# Designing a nanobody against a halobacterial acyltransferase

The target is an acyltransferase from Halobacteria.

Target sequence: MTHRNADDKDLDTPSRTGVFVAQTETEREDAFSIRRTVFVEEQDVAEELEWDEHDEPDADATHLVAYDDGTVVGAARVRAYDEETAKIERVVVAADRRESGWGRRIMTTAEQEAEEMGFSKVILNAQIRVQPFYESLGYEAFGDEFMDAEIPHISMRKRL

Starting nanobody, numbered sequentially like the target: QVQLQESGGGLVQAGGSLRLSCAASERDFSDYNVGWFRQAPGREREFLAQILAGDGKTYYAESVKDRTTISRDNAKNTVYLEMNNLNADDTGIYFCAADNPLYSDNINGYDYWGQGTQVTVSS

A model of the two together, with the target as the first chain:
């Protein structure tokens, strides 16, 4: 008997729950699809502003994708900012999964990935209204408040 | 899931004032940031004001800050937008929006949106 005779119908589409580094083309497409759904379709970010050079296949960015029992529920992007600092960007959670802890799970994984890549610090830009979320994760604000598209923002950082 | 309902729109004379209310289906609206936006015909949606959960700090778009007040009444679970000295350019659909500051993403926009209320300013 050989493995070729085994029934494998469910082995090729496993249900997953968690936050993962996108390593396949399908996983990258899933991360991009939830970003489109949330930023472009829900929040009216212009298409040309959402996508940039860090999304290209040969860019140095690491993409994260979150699944809840196989359903795409979130994403984030991690890239080098300087030799010691990673930048976390494009953090999204699906509308029907907000306030369930997915944002914290995504950020925790992004920080772990930044540390494994050799960075000792993380930086991000936050809208002021969600500054408490990042403070609860150990980030501190720095610099001046600034307006982007008339929405107040603040830079935030965390030592890993 | 939070459902938002705006009220207080309608026809207003130029030079007059508006007072809009944003109520939430959830009991504890005090844990939410709340913002007000508007959209005039043929124009992009425009931020007007926001009030933060917790300390209640307020922020205003520069174009309206001298005639606009956002406020919160936690006992009534309601956020208000008042705007004075209205003119025809204030005609549009006004939306409230909300999110919980502990669970949002780090880039854009509010998580929950009302369906909007029409304000029409006549001369």
């Amino acid at each position: 008997m050989t493995h070729r005779n085994a029934d494998d119908k469910d082995l090729d589409t496993p249900s997953r729950t968690g936050v993962f580094v996108a390593q396949t083309e399908t996983e990258r497409e899933d991360a991009f699809s939830i970003r489109r759904t949330v930023f472009v379709e829900e929040q009216d970010v212009a298409e040309e502003l959402e996508w940039d050079e860090h999304d290209e296949p040969d860019a140095d960015a690491t993409h994260l994708v979150a699944y809840d029992d196989g359903t795409v529920v979130g994403a984030a992007r991690v890239r080098a900012y300087d030799e010691e600092t990673a930048k976390i960007e494009r953090v999204v959670v699906a509308a029907d999964r907000r306030e369930s802890g997915w944002g914290r799970r995504i950020m925790t994984t992004a920080e772990q990935e930044a540390e494994e890549m050799g960075f000792s610090k993380v930086i991000l830009n936050a809208q002021i209204r969600v500054q408490p979320f990042y403070e609860s994760l150990g980030y501190e604000a720095f610099g001046d408040e600034f307006m982007d598209a008339e929405i107040p923002h603040i830079s935030m950082r965390k030592r890993l | 899931q939070v459902q938002l309902q705006e009220s207080g729109g309608g026809l207003v004379q130029a030079g007059g004032s508006l007072r809009l209310s944003c109520a939430a289906s959830e009991r504890d609206f005090s844990d939410y940031n709340v913002g007000w936006f508007r959209q005039a015909p043929g124009r992009e949606r425009e931020f007007l004001a926001q009030i933060l959960a917790g300390d209640g700090k307020t922020y205003y778009a520069e174009s309206v800050k001298d005639r606009t007040t956002i406020s919160r009444d936690n006992a009534k679970n309601t956020v208000y937008l008042e705007m004075n000295n209205l003119n025809a350019d204030d005609t549009g659909i006004y939306f409230c929006a909300a999110d919980n500051p502990l669970y949002s993403d780090n880039i854009n926009g509010y998580d929950y949106w009302g369906q909007g209320t029409q304000v029409t300013v006549s001369s």

Every structure and every effect on binding here is a computed prediction, not a measurement.

## 1. D99W

The binder's D99, in CDR3, lies against the target's R129 and forms a salt bridge with it. What happens when tryptophan takes its place?

Prediction: A large loss. The binder can no longer be placed reliably on the target. Tryptophan can stack on arginine but cannot balance its charge, so the missing salt bridge is a likely cause. D99 stays.

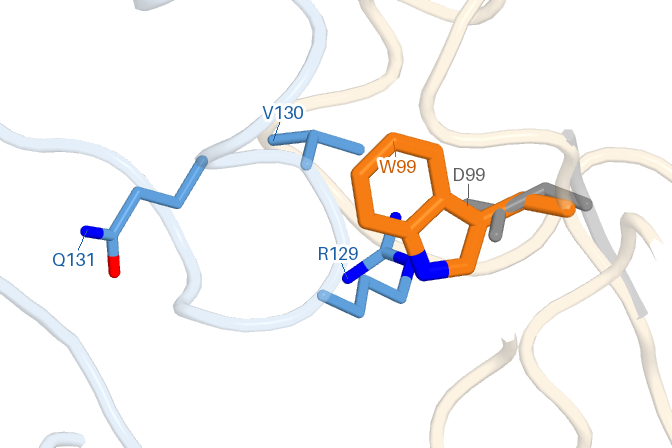
D99W laid onto the earlier design's pose, with the old side chain in gray, the new one in orange and target residues R129, V130 and Q131 in blue. Each close-up shows one of several predicted models, with close polar atoms joined by dashes; only those that persist from model to model count as bonds in the text.

## 2. P101V

Further along CDR3, P101 rests on the target's P132 and shares a backbone hydrogen bond with F133. How does valine, of similar size, compare?

Prediction: Binding is weaker than in the starting design, and the arrangement of the complex is uncertain. Proline's ring restricts the backbone, which may hold the loop in shape for that hydrogen bond. P101 is retained.

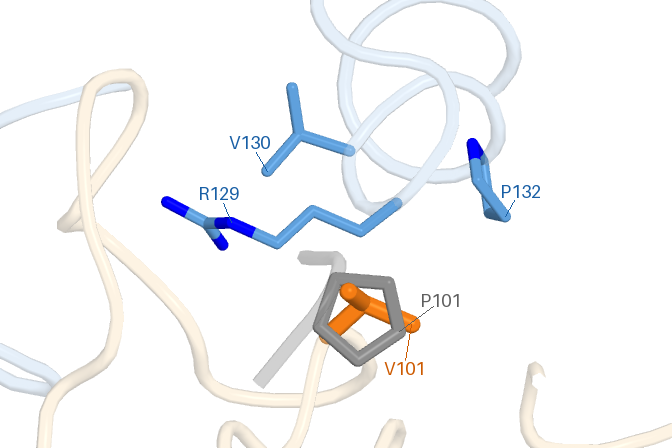
P101V beside target residues R129, V130 and P132.

## 3. L52V

L52, in the binder's CDR2, also touches the target's R129. Valine is one carbon smaller; what difference does that make?

Prediction: A loss, with no dependable picture of the new contacts. The shorter side chain may fail to reach the nonpolar stem of R129. The starting sequence remains the best design so far.

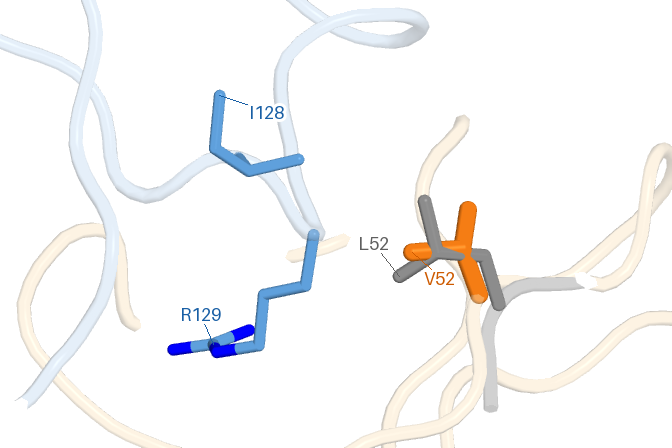
L52V near target residues I128 and R129.

## 4. L102F/D105E/N108D

In CDR3, L102 sits on the target's P132, D105 grazes its V92, and N108 leans on its F39. What follows from changing all three?

Prediction: A gain, making this the best design so far. F102 keeps the contact with P132, and D108 makes a backbone hydrogen bond to the target's Q127. E105 lies against the target's V93 and R98 and hydrogen-bonds to the backbone of V93, E99 and G103. In the binder's framework, R45 now bonds to target E42, while A61 and E62 meet target E150. The binder's Y59 loses its bond to target E145.

An aromatic ring suits proline, and the added hydrogen bonds may seat the loop better, but no single mutation can take the credit.

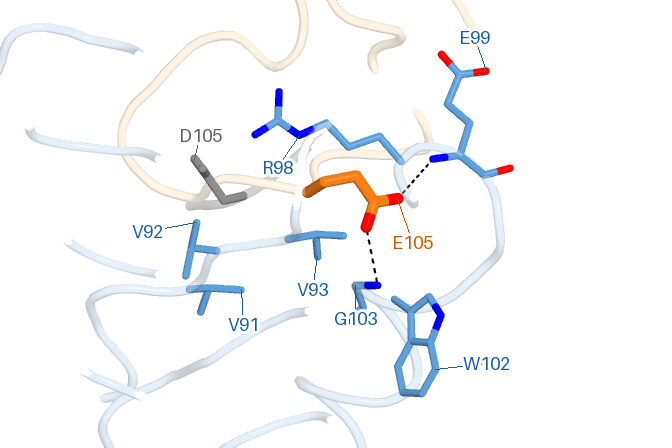
D105E among target residues V91, V92, V93, R98, E99, W102 and G103.

## 5. S104Y

The small S104 of CDR3 nestles against the target's V130 and F133. How does tyrosine fare among these hydrophobic neighbors?

Prediction: Binding is much weaker than in design 4. Y104 keeps those contacts and adds the target's V91 and Y134. However, the binder's I107 shifts from Y134 to target F39, and its N106 and E62 lose hydrogen bonds to target V93 and E150, respectively. The ring probably crowds its own loop, so touching more of the target need not help. Serine stays.

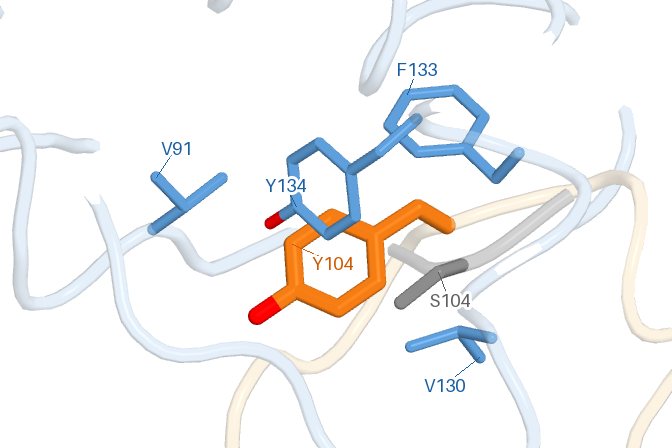
S104Y with target residues V91, V130, F133 and Y134.

## 6. D99W

In design 4, the binder's D99 still forms its salt bridge with the target's R129. What does tryptophan do in this altered loop?

Prediction: Again a large loss, and again no reliable placement. The other CDR3 changes apparently do not compensate for removing the charge pair, and the mutation is dropped.

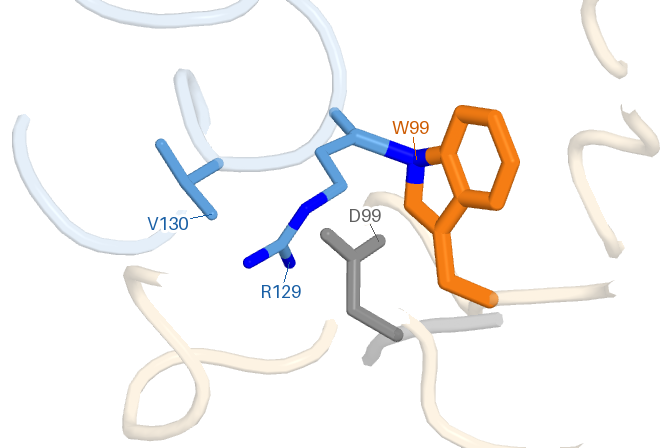
D99W next to target residues R129 and V130.

## 7. N33T

From CDR1, N33 touches the target's R129 and hydrogen-bonds to its backbone. What if it becomes threonine, another small polar residue?

Prediction: Binding is far weaker, and the modelled complex is too uncertain to show new contacts. Threonine's hydroxyl has less reach than asparagine's amide and may fall short of the target backbone. N33 is kept.

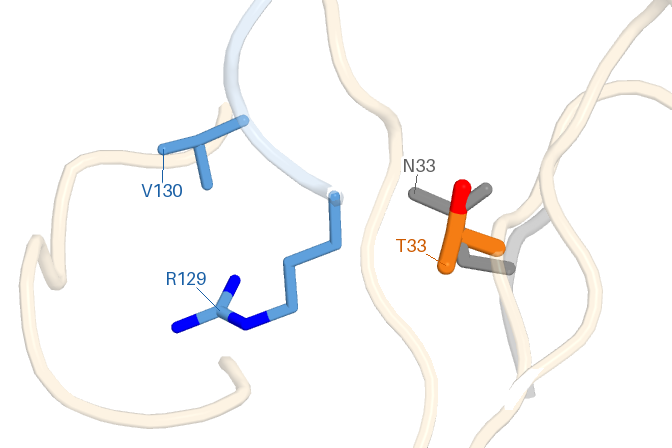
N33T alongside target residues R129 and V130.

## 8. S104I/N106D

In CDR3, S104 contacts the target's V130 and F133, while N106 touches its V92 and bonds to the backbone of V93. What comes of a branched hydrocarbon at one position and an acid at the other?

Prediction: A large loss, with no clear binding orientation, so neither mutation is kept. Isoleucine may be too bulky, as tyrosine seemed to be, and aspartate lacks asparagine's side-chain hydrogen bond donor. Either could be responsible.

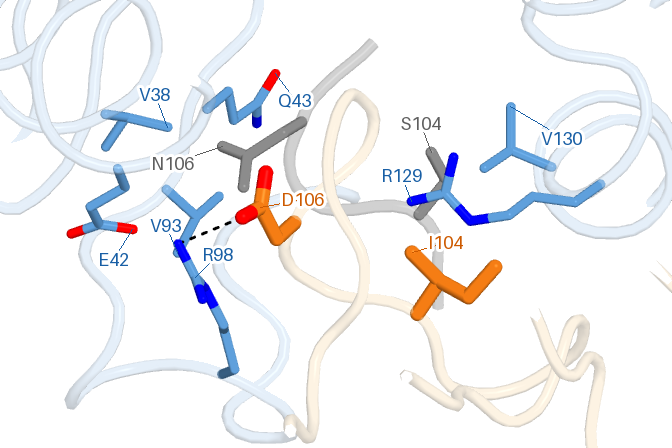
S104I/N106D with target residues V38, E42, Q43, V93, R98, R129 and V130.

## 9. N100Y

The binder's N100, in CDR3, only brushes the target's E99 and V130. What does a larger, aromatic side chain bring?

Prediction: Much weaker binding, with the binder's position left in doubt. The faint original contacts do not explain this; asparagine may help shape the loop. Design 4 remains the best design so far.

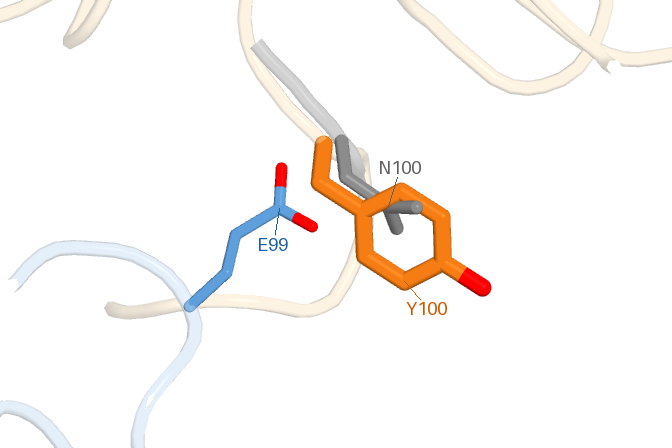
N100Y laid onto the earlier design's pose, near target residue E99.

## 10. N33S/D108Y

The binder's N33 bonds to the backbone of target R129, and its D108 makes a backbone hydrogen bond to target Q127. How do serine and tyrosine do in their places?

Prediction: The pair brings a large loss and is discarded. S33 hardly reaches R129. Y108 keeps the Q127 bond, lies against the target's F39 and R90, and bonds to the R90 backbone. Other contacts appear, including binder Y59's bond to target E145, but the framework gives up contacts with target D44 and E150. A loosened hold on R129 would fit the N33T result, although Y108 may share the blame.

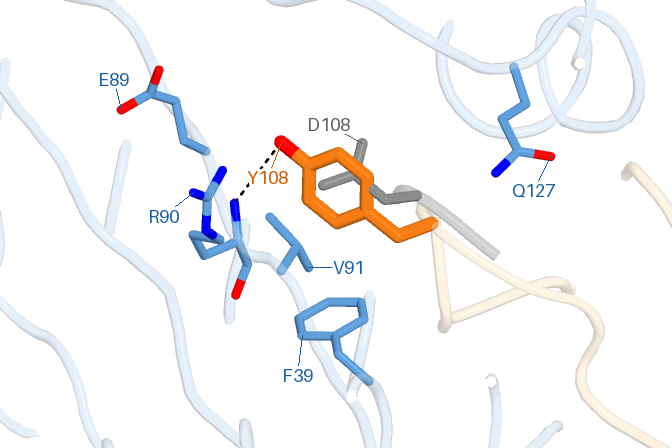
D108Y amid target residues F39, E89, R90, V91 and Q127.

## 11. D99F/E105A/D108S

These three CDR3 acids all engage the target: D99 pairs with its R129, E105 bonds to its backbone at V93, E99 and G103, and D108 bonds to its Q127. What if all three become neutral?

Prediction: Binding is far weaker, and no trustworthy arrangement emerges. Given the D99W results, losing the salt bridge could be enough, so we learn little about the other two positions. None of these mutations carries forward.

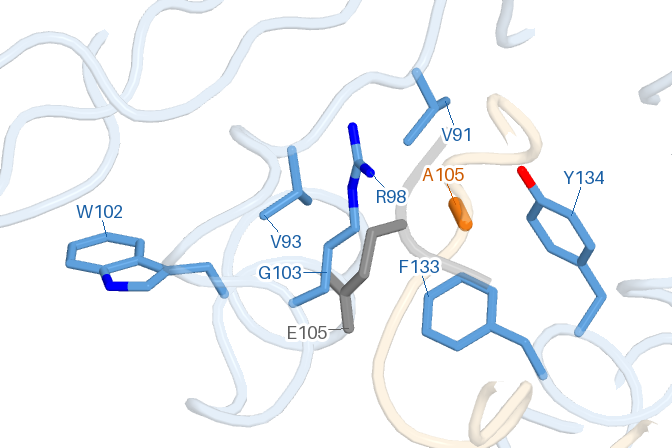
E105A with target residues V91, V93, R98, W102, G103, F133 and Y134.

## 12. P101V/S104D

The binder's P101 meets target P132 and F133, and its S104 meets target V130 and F133. How do valine and aspartate behave together here?

Prediction: A large loss, with the complex poorly defined. P101V was unfavorable alone in the starting design, and aspartate may add the cost of burying a charge among nonpolar groups. Design 4 still stands.

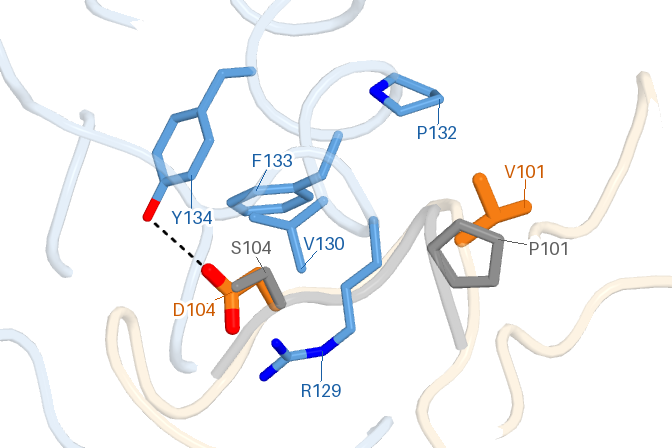
P101V/S104D near target residues R129, V130, P132, F133 and Y134.

## 13. Y103K

Y103 of CDR3 rests against the target's E99. What is the effect of trading its ring for a flexible, positively charged lysine?

Prediction: Binding is stronger, and Y103K joins the best design so far. K103 lies against the same glutamate. Opposite charges offer a plausible reason, although no salt bridge appears in the modelled contacts.

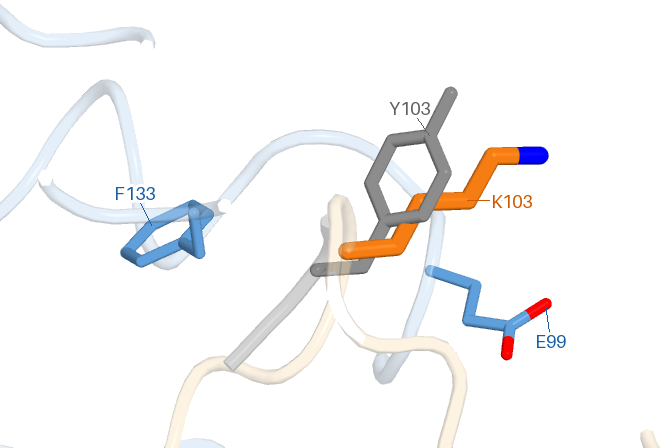
Y103K beside target residues E99 and F133.

## 14. Y59W/E105D

Y59, in CDR2, touches the target's P152. The binder's E105 now contacts target V93 and G103 and bonds to the backbone of G101 and G103. What happens with a larger ring at 59 and the original aspartate at 105?

Prediction: A gain over design 13, and both mutations carry forward. W59 spans the target's I128 and P152. D105 lies against target V93 and R98 and bonds to the backbone of V93, E99 and G103, as glutamate did in design 4. The binder's Y32 picks up target E99, while its A61 leaves target E150. The broader ring may cover the hydrophobic patch better, but the two effects cannot be separated.

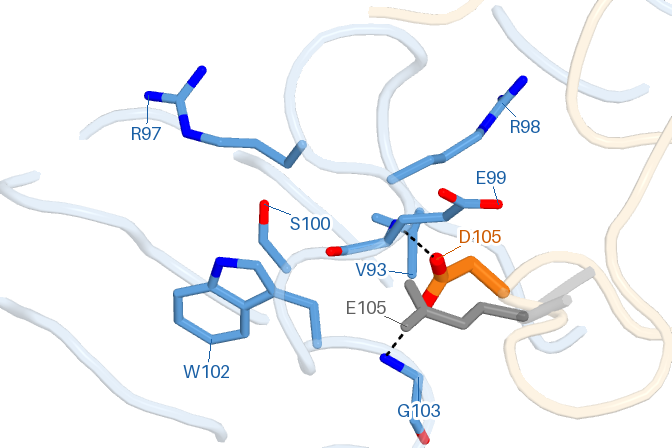
E105D among target residues V93, R97, R98, E99, S100, W102 and G103.

## 15. Y110S

In CDR3, Y110 lies against the target's R129 and makes a backbone hydrogen bond to its Q43. Serine offers a hydroxyl without the ring; how does it compare?

Prediction: A large loss against design 14, leaving the binder without a convincing placement. Serine could still make a backbone bond, so the ring's contact with R129 is probably what is missed. Y110 stays.

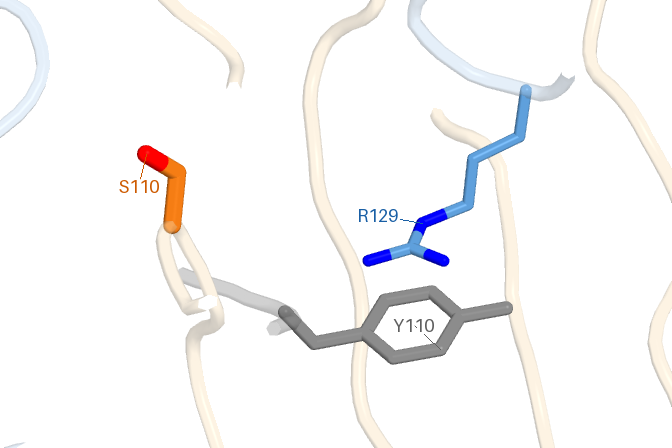
Y110S laid onto the earlier design's pose, with target residue R129.

## 16. Y112F

Y112, also in CDR3, touches the target's E99. What if the ring stays and the hydroxyl goes?

Prediction: Binding is stronger, and the mutation is kept. F112 contacts the target's R98 as well as E99, and R27 of CDR1 gains a salt bridge with that glutamate. Removing the hydroxyl may let the ring settle closer and leave room for R27.

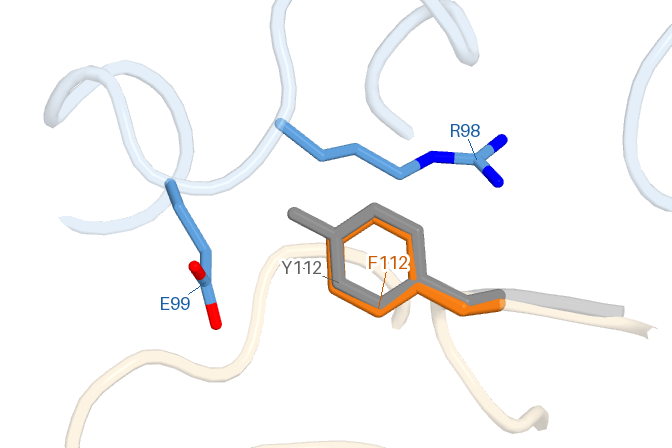
Y112F against target residues R98 and E99.

## What the predictions favor

Design 16 is the best overall. It carries Y59W/L102F/Y103K/N108D/Y112F, has a confidently modelled interface, and shows a large predicted gain over the start.

Final sequence: QVQLQESGGGLVQAGGSLRLSCAASERDFSDYNVGWFRQAPGREREFLAQILAGDGKTWYAESVKDRTTISRDNAKNTVYLEMNNLNADDTGIYFCAADNPFKSDNIDGYDFWGQGTQVTVSS

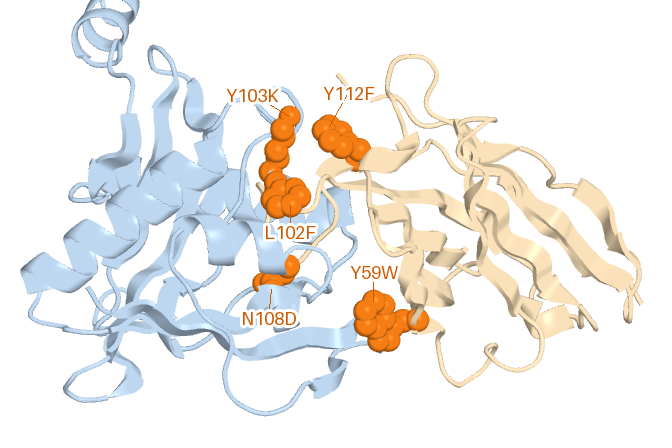
The whole final complex, with the target in pale blue, the binder in pale orange and side chains that differ from the start as orange spheres.

The predictions favor a binder that surrounds the target's R129 with an acid at 99, an asparagine at 33, a leucine at 52 and an aromatic ring at 110. Along the target's V130, P132 and F133, they favor proline at 101 and a small serine at 104. Binder residues 105 to 108 add hydrogen bonds, largely involving backbone, and either acid can make those at 105.

Near the target's R98 and E99, lysine at 103 and phenylalanine at 112 each give a predicted gain. The binder's W59 and F102, both against target prolines, and its D108 also appear suitable, though their support comes only from combined mutations.

The changes to avoid are removing the charge at binder position 99, shortening the side chains around target R129, replacing the proline at 101, and adding bulk at 100 or 104.